Designing an antibody Fv against YoeB

The chemical problem at this site is its mixed character: strands carrying hydrophobic and polar side chains lie beside loops rich in acidic residues, with arginines among them. A binder has to cover this surface without stranding its charges or hydrogen-bonding groups. The target is the putative mRNA interferase YoeB from Gammaproteobacteria.

Target sequence: MRSISFINDSWHDYVTLEATDKKRHKKLNGIIKEMLRSDEPSQGTGQPEALKHEYSGCYSRHLSKKERLIYRFDDECIYIVSISGHYGDH

Starting design: VH: EVQLVQSGGGLVKPGGSLRLSCAASGITFSNKRVSWVRQAPGKGLEWVSVIRRGGKTYYADSVKGRFTISRDNSKNTLYLQMNSLRAEDTAVYYCARDEHDSHSTPYIEYWGQGTLVTVSS VL: DIQMTQSPSSLSASVGDRVTITCRASQSIINFLNWYQQKPGKAPKLLIYAASSLQSGVPSRFSGSGSETEFTLTISSLHPDDFATYYCQQTFQSPSYTFGQGTKVEIK

Co-folded model of the target and the binder:
Amino acid sequence: MRSISFINDSWHDYVTLEATDKKRHKKLNGIIKEMLRSDEPSQGTGQPEALKHEYSGCYSRHLSKKERLIYRFDDECIYIVSISGHYGDH
Amino acid sequence: EVQLVQSGGGLVKPGGSLRLSCAASGITFSNKRVSWVRQAPGKGLEWVSVIRRGGKTYYADSVKGRFTISRDNSKNTLYLQMNSLRAEDTAVYYCARDEHDSHSTPYIEYWGQGTLVTVSS
Amino acid sequence: DIQMTQSPSSLSASVGDRVTITCRASQSIINFLNWYQQKPGKAPKLLIYAASSLQSGVPSRFSGSGSETEFTLTISSLHPDDFATYYCQQTFQSPSYTFGQGTKVEIK
Repeated sequence: MRSISFINDSWHDYVTLEATDKKRHKKLNGIIKEMLRSDEPSQGTGQPEALKHEYSGCYSRHLSKKERLIYRFDDECIYIVSISGHYGDH
Repeated sequence: EVQLVQSGGGLVKPGGSLRLSCAASGITFSNKRVSWVRQAPGKGLEWVSVIRRGGKTYYADSVKGRFTISRDNSKNTLYLQMNSLRAEDTAVYYCARDEHDSHSTPYIEYWGQGTLVTVSS
Repeated sequence: DIQMTQSPSSLSASVGDRVTITCRASQSIINFLNWYQQKPGKAPKLLIYAASSLQSGVPSRFSGSGSETEFTLTISSLHPDDFATYYCQQTFQSPSYTFGQGTKVEIK
């Protein structure tokens, strides 16, 4: 089972999300639990998508209509890169 | 107070064997990613081998099949068994423990003092 | 493996100089980039992790910047204690956390 790490400001954003948007916080918790139990965090709920360009090697999943989880993983850890995810805003 | 204390180096002929040790105090090696990193004289740092918290091991291509990393959790000690040694294995060998908290990317905070291995005829 | 290329390989500088060392990754590593200082006969010492986070006890004259593929270590005003070799390291691609080849900072 992998460990989890919230890099940069993502831990603060995670804690803030609990107070500001309980629905997305609950969705994110469900995705995190799913990823920690899975051998394949590239698959699962929220329509995982491999990202390109500056986020090459990362994936996104939907948290809501407009908000995305950006994450990556190796065989030891899942890294939460961004909770507000703006990939594709270009 | 954290210390990683290394031993087991020395001079050996090509084809010979040595076993390096790294004993930790103030921190544990169990459930941690622990590595060997080497530095040839006048050269840079080169990753050699890692044992992950689940016990799976990996090696650089240059040492694969000749070196074996292991740890003894009861002694809080990391080992590197080096067989079929070659001249290009001559280096200072460091043990290193990754620090990885839930709020950062991985980095190496704790290093042993280094152990010289010289492979020469 | 991800290749890490440092420049310059060496430089000469005087006490008080601003020193800049660059590190380029062969692919994006986001901010999974560390900087280490090594003095002769000693183990490396962590200076900066996550590209720009200063390790506890490291003087504020050291700073890191950059993301994705290009990273910079800056020493704003060189001290006698700073003459050393500096290495970058990526920790994006497991299991091999590769290092740059090093940059030696020498007294002018």

All structures and outcomes here are computed, and none comes from a binding measurement. Residues are numbered sequentially along each chain, not by an antibody scheme. Each variant is made from, and compared with, the best design so far.

1. Is complex formation with the target favoured or disfavoured by light-chain F92Y? Favoured, the prediction says. The starting design has no reliable placement on the target, whereas Tyr92 in CDR-L3 now lies against target Arg72, bonds to it through its own backbone, and hydrogen-bonds to the backbone of target Ser56. The added hydroxyl plausibly helps locate the loop. The mutation is kept.

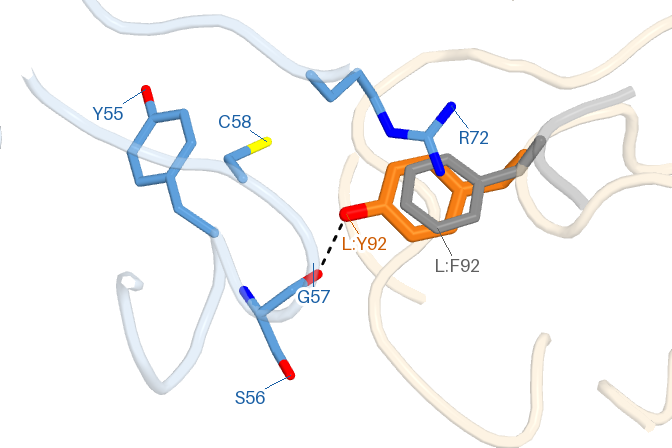
Light-chain F92Y with target Ser56, Gly57 and Arg72, showing the old side chain in gray, the new one in orange and target residues in blue. The close-ups each come from a single predicted structure, whose polar contacts are dashed; the description keeps to bonds found in a majority of the models.

2. Could heavy-chain R53S and H100Q weaken the interaction with the target? Yes, they likely weaken it greatly. Beforehand, Arg53 in CDR-H2 packs and hydrogen-bonds with target Glu76, and His100 in CDR-H3 rests on target Cys77 and Tyr79. Afterwards the complex cannot be modelled with confidence, so neither mutation can be singled out. Both are dropped.

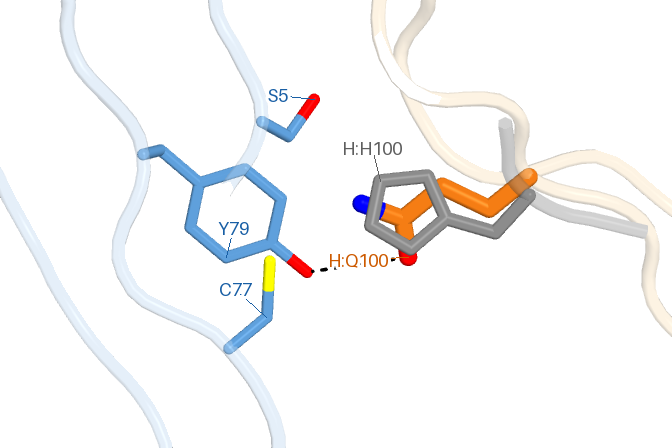
Heavy-chain H100Q with target Ser5, Cys77 and Tyr79.

3. Are heavy-chain R52S and G54R something I'd regret ordering, binding-wise? No, predicted binding improves. In CDR-H2, Ser52 keeps contact with target Glu76 but gives up the arginine's salt bridge. Gly54 had no lasting contact, while Arg54 hydrogen-bonds to the backbone of target Asp75, although it also approaches the like charge of target Arg2. Moving the arginine along the loop may suit this acidic patch. Both mutations carry forward.

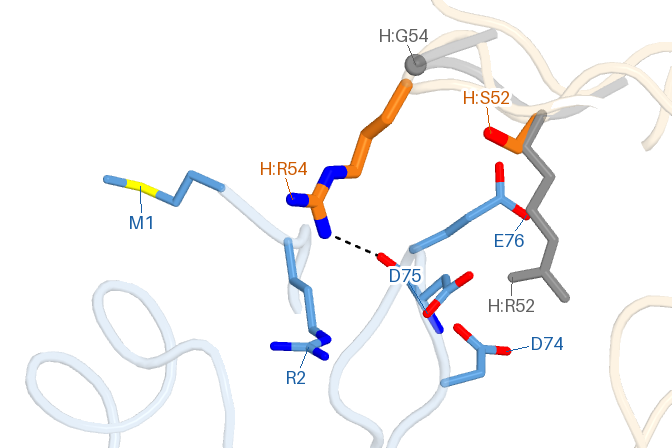
Heavy-chain R52S and G54R with target Arg2, Asp75 and Glu76.

4. Do heavy-chain Y58R and S102K, with light-chain Y92S, favour or disfavour complex formation? They are predicted to disfavour it. Arg58 turns a hydrogen bond with target Asp75 into a salt bridge, and Lys102 keeps the backbone pairing with target Phe6 while adding a backbone bond to Ser5. However, Ser92 loses the tyrosine's Ser56 bond and Arg72 packing, and heavy-chain Arg33 loses its salt bridge to target Glu76. These losses may outweigh the gains, and the variant is set aside.

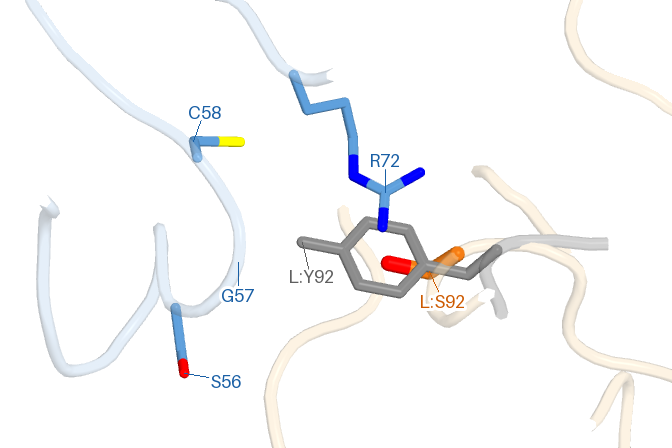
Light-chain Y92S with target Ser56, Gly57 and Arg72.

5. Could heavy-chain R54N weaken the interaction? Unlikely; it should stay similar. Asn54 only grazes target Asp75, giving up the hydrogen bond to its backbone, but the like-charge pairing with target Arg2 also goes. The two effects may cancel. Arg54 stays.

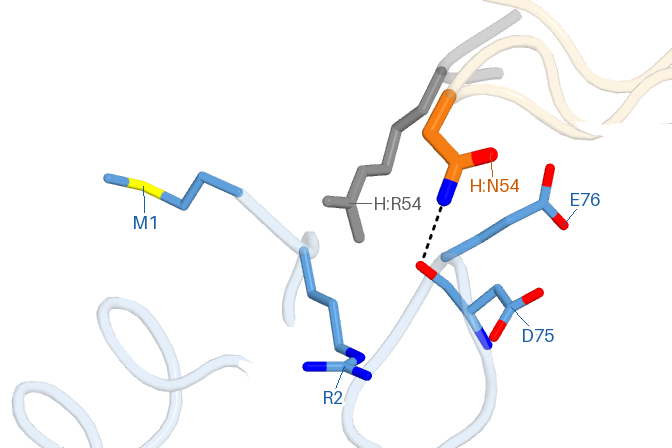
Heavy-chain R54N with target Arg2 and Asp75.

6. Would I regret ordering heavy-chain R53S and H100Q on the present design? No, modelled binding improves greatly. Arg53 had bonded to the backbone of target Met1 and Glu76, while Ser53 nestles against Glu76 with side-chain and backbone hydrogen bonds. Gln100 keeps the Cys77 contact and trades histidine's Ser5 and Tyr79 contacts for a bond to target Ser3. Heavy-chain Arg33 loses its Glu76 salt bridge, but Ser52 now bonds to target Asp75 and Arg54 pairs with target Asp39. The same mutations did badly in variant 2, so their value evidently depends on the changes at 52 and 54. Both are kept.

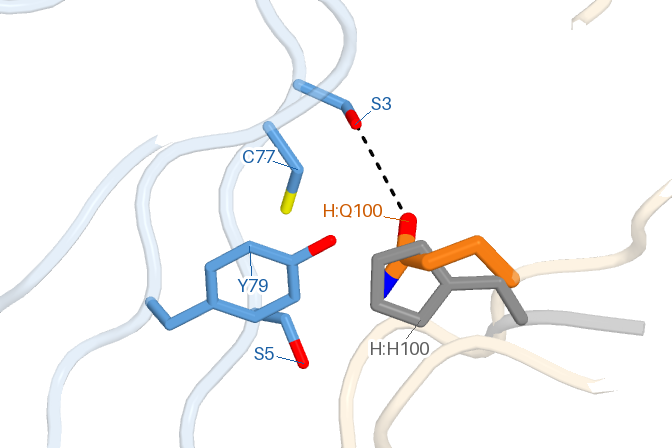
Heavy-chain H100Q with target Ser3, Ser5, Cys77 and Tyr79.

7. Is complex formation favoured or disfavoured by light-chain S28K? Neither; it is predicted to be about the same. In CDR-L1, Lys28 replaces serine's hydrogen bond to the backbone of target Glu54 with a salt bridge to its side chain, and light-chain Ile30 gains contact with target Ile7. Exchanging one polar interaction for another may bring little. Ser28 remains.

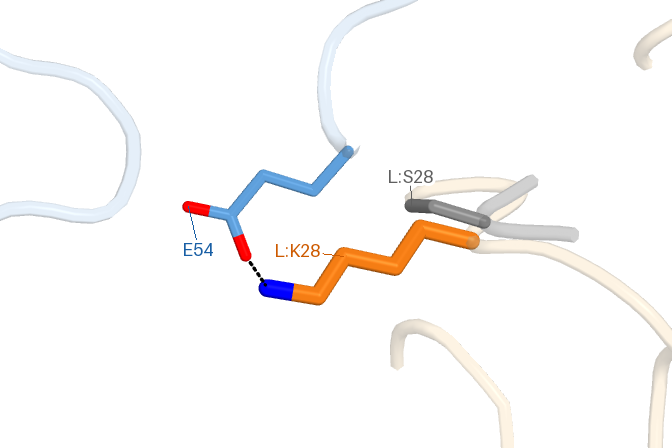
Light-chain S28K with target Glu54.

8. Could heavy-chain T105G weaken the interaction? Unlikely; it should strengthen it. Threonine and glycine both only brush target Ile7 and Tyr79, so direct contacts do not explain the gain. Glycine may let CDR-H3 settle, since heavy-chain His103 gains a backbone bond to target Ser5. Heavy-chain Lys56 also pairs with target Asp75, while light-chain Ser28 loses its Glu54 bond. Gly105 is kept.

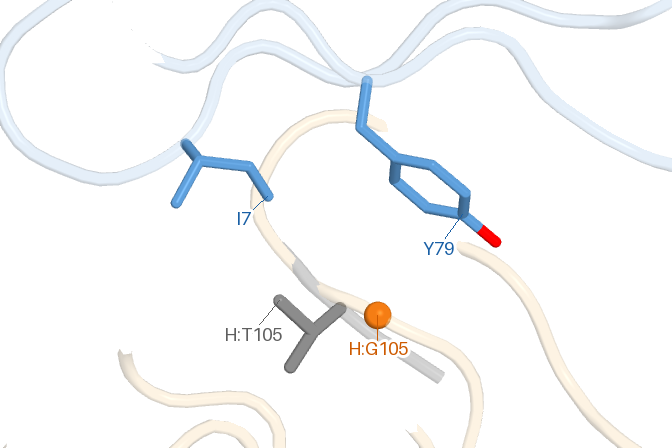
Heavy-chain T105G with target Ile7 and Tyr79.

9. Is light-chain N31I something I'd regret ordering? Probably; predicted binding gets much worse. Asn31 in CDR-L1 hydrogen-bonds to target Asn8, whereas Ile31 can only pack against target Ile7. The heavy chain also loses the Lys56 salt bridge and the contact of Pro106 with target Tyr79. Hydrophobic contact seems a poor substitute for the amide, so Asn31 stays.

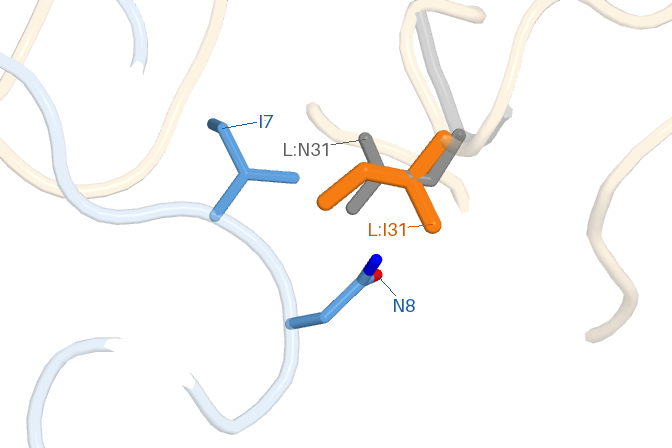
Light-chain N31I with target Ile7 and Asn8.

10. Is complex formation favoured or disfavoured by heavy-chain S104K with light-chain F32Y? Strongly disfavoured, by prediction. Ser104 had bonded through its backbone to target Ser5, and Phe32 had sat against target Ile7, Arg72 and Tyr79. The variant has no dependable binding pose. Either a long charged side chain or an extra hydroxyl could crowd this region, and neither is kept.

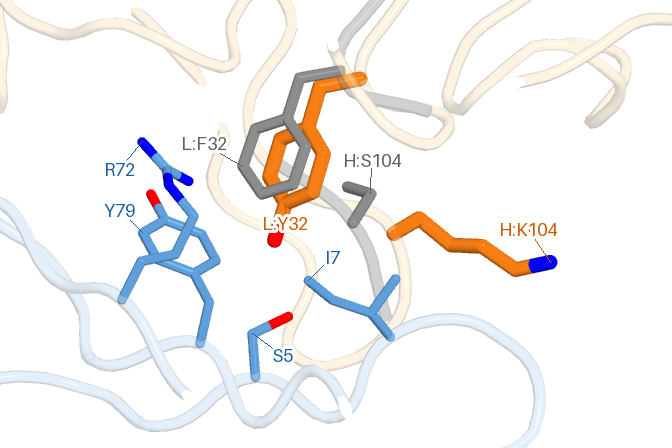
Light-chain F32Y and heavy-chain S104K with target Ser5, Ile7, Arg72 and Tyr79.

11. Could light-chain S28K, T91V and Y97H weaken the interaction? Unlikely; they should strengthen it. Lys28 adds a salt bridge to the existing contact with target Glu54. In CDR-L3, position 91 has no persistent target contact before or after, and His97 loses tyrosine's faint touch on target Asp74. Heavy-chain Arg54 also comes to rest on target Arg2. Since S28K alone changed little earlier, the gain may involve loop shape or the new background, and the contacts cannot settle which. All three carry forward.

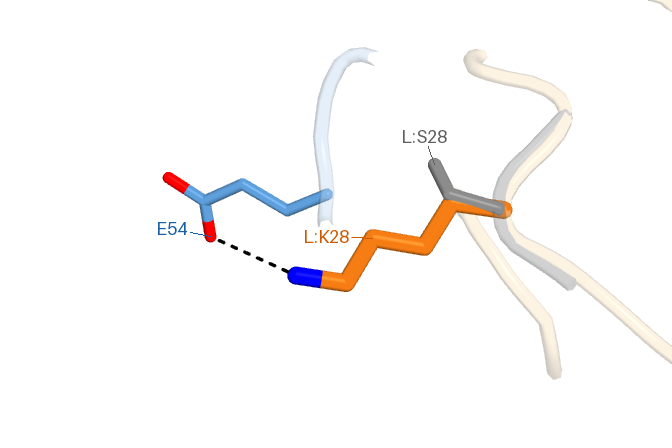
Light-chain S28K with target Glu54.

12. Would I regret ordering heavy-chain G105D with light-chain Y92F? Probably; computed binding gets much worse. Phe92 still packs against target Gly57 and Arg72 and adds Cys58, but lacks the hydroxyl that bonded to Ser56. Asp105 only skims target Ile7, placing a charge beside a hydrophobic side chain. Either could be costly, and both are dropped.

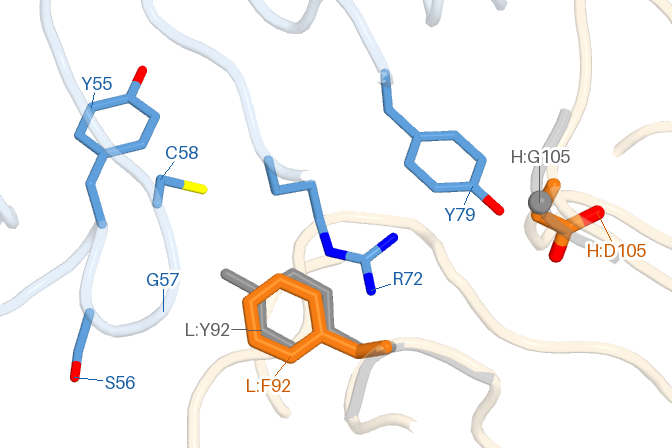
Light-chain Y92F and heavy-chain G105D with target Ser56, Gly57, Cys58, Arg72 and Tyr79.

13. Is complex formation favoured or disfavoured by heavy-chain S52Y? Disfavoured in the model. Tyr52 lies against target Asp75 and Glu76 but loses serine's hydrogen bond to Asp75. Neighbouring Ser53 also loses its bond to the Asp75 backbone and its packing with Glu76. The ring probably disturbs the close fit of CDR-H2, so Ser52 remains.

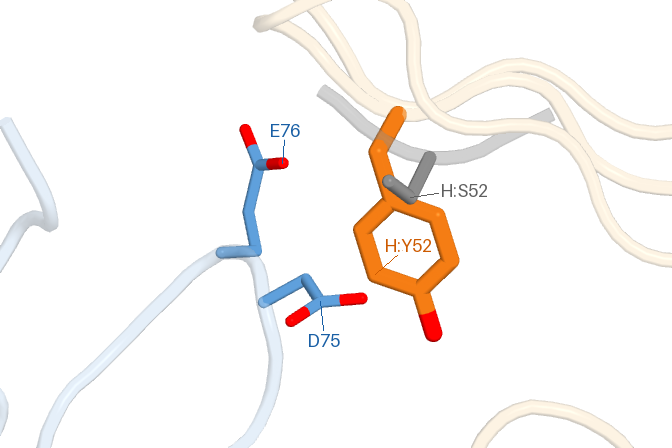
Heavy-chain S52Y with target Asp75 and Glu76.

14. Could heavy-chain S102Y and light-chain N31G weaken the interaction? Yes, they likely weaken it. Tyr102 preserves the backbone pairing with target Phe6 and adds a backbone bond to Ser5, but Gly31 gives up the hydrogen bond to target Asn8. That loss echoes variant 9, though the two mutations are not separated here. Neither is kept.

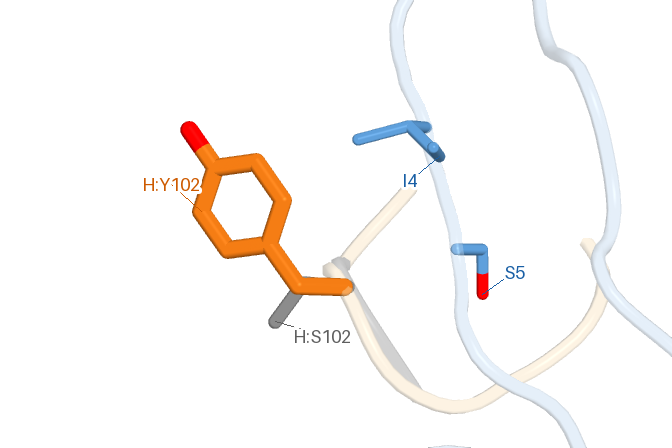
Heavy-chain S102Y with target Ile4 and Ser5.

15. Is light-chain I30G something I'd regret ordering? Probably; binding is expected to get worse. Ile30 packs against target Val81, and glycine makes no sustained contact. Its CDR-L1 neighbours slip too: Lys28 stops packing with target Glu54, Asn31 loses Asn8, and Phe32 loses Arg72. New heavy-chain backbone bonds to target Ser5 apparently do not compensate. Ile30 seems to brace the loop, and it stays.

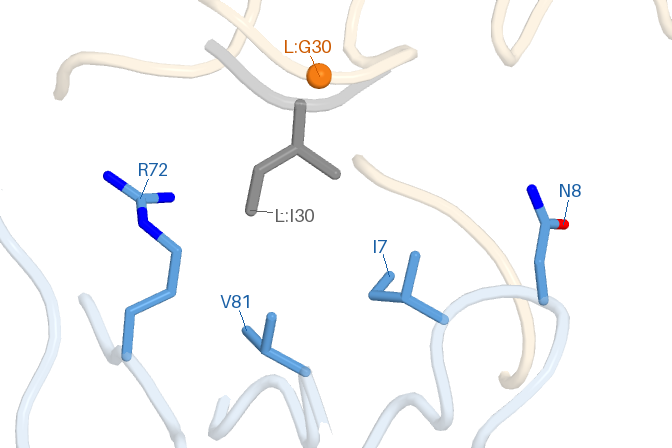
Light-chain I30G with target Ile7, Asn8, Arg72 and Val81.

The best design overall is variant 11, which has a confidently modelled interface and is predicted to bind far better than the start. It carries heavy-chain R52S, R53S, G54R, H100Q and T105G, and light-chain S28K, T91V, F92Y and Y97H.

Final design: VH: EVQLVQSGGGLVKPGGSLRLSCAASGITFSNKRVSWVRQAPGKGLEWVSVISSRGKTYYADSVKGRFTISRDNSKNTLYLQMNSLRAEDTAVYYCARDEQDSHSGPYIEYWGQGTLVTVSS VL: DIQMTQSPSSLSASVGDRVTITCRASQKIINFLNWYQQKPGKAPKLLIYAASSLQSGVPSRFSGSGSETEFTLTISSLHPDDFATYYCQQVYQSPSHTFGQGTKVEIK

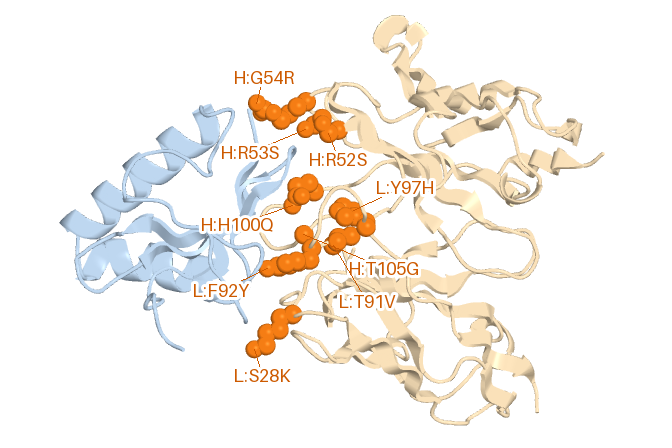
The whole final complex, with the target in pale blue, the binder in pale orange and side chains that differ from the start as orange spheres.

On the heavy chain, the predictions favour small hydrogen-bonding side chains at 52 and 53 against target Asp75 and Glu76, provided they come together with the other changes: Arg54 reaching target Asp39, and Gln100 against target Cys77 and Tyr79. Tyr58 supplies another bond to Asp75. Residues 102 to 104 engage target Ser5 and Phe6 through their backbone, and glycine is preferred at 105.

On the light chain, they favour tyrosine at 92, with its hydroxyl for target Ser56 and its ring for Arg72. CDR-L1 contributes a hydrophobic side chain at 30 for target Val81, an amide at 31 for Asn8, and phenylalanine at 32 against Ile7, Arg72 and Tyr79.

The predictions argue against a bulky ring at heavy-chain 52, stripping the side chain from light-chain 30, and giving up the hydrogen bonds at light-chain 31 or 92. Charges at heavy-chain 104 and 105 are suspect, though tried only alongside other mutations. Despite the acidic loops, adding a salt bridge does not by itself ensure better predicted binding.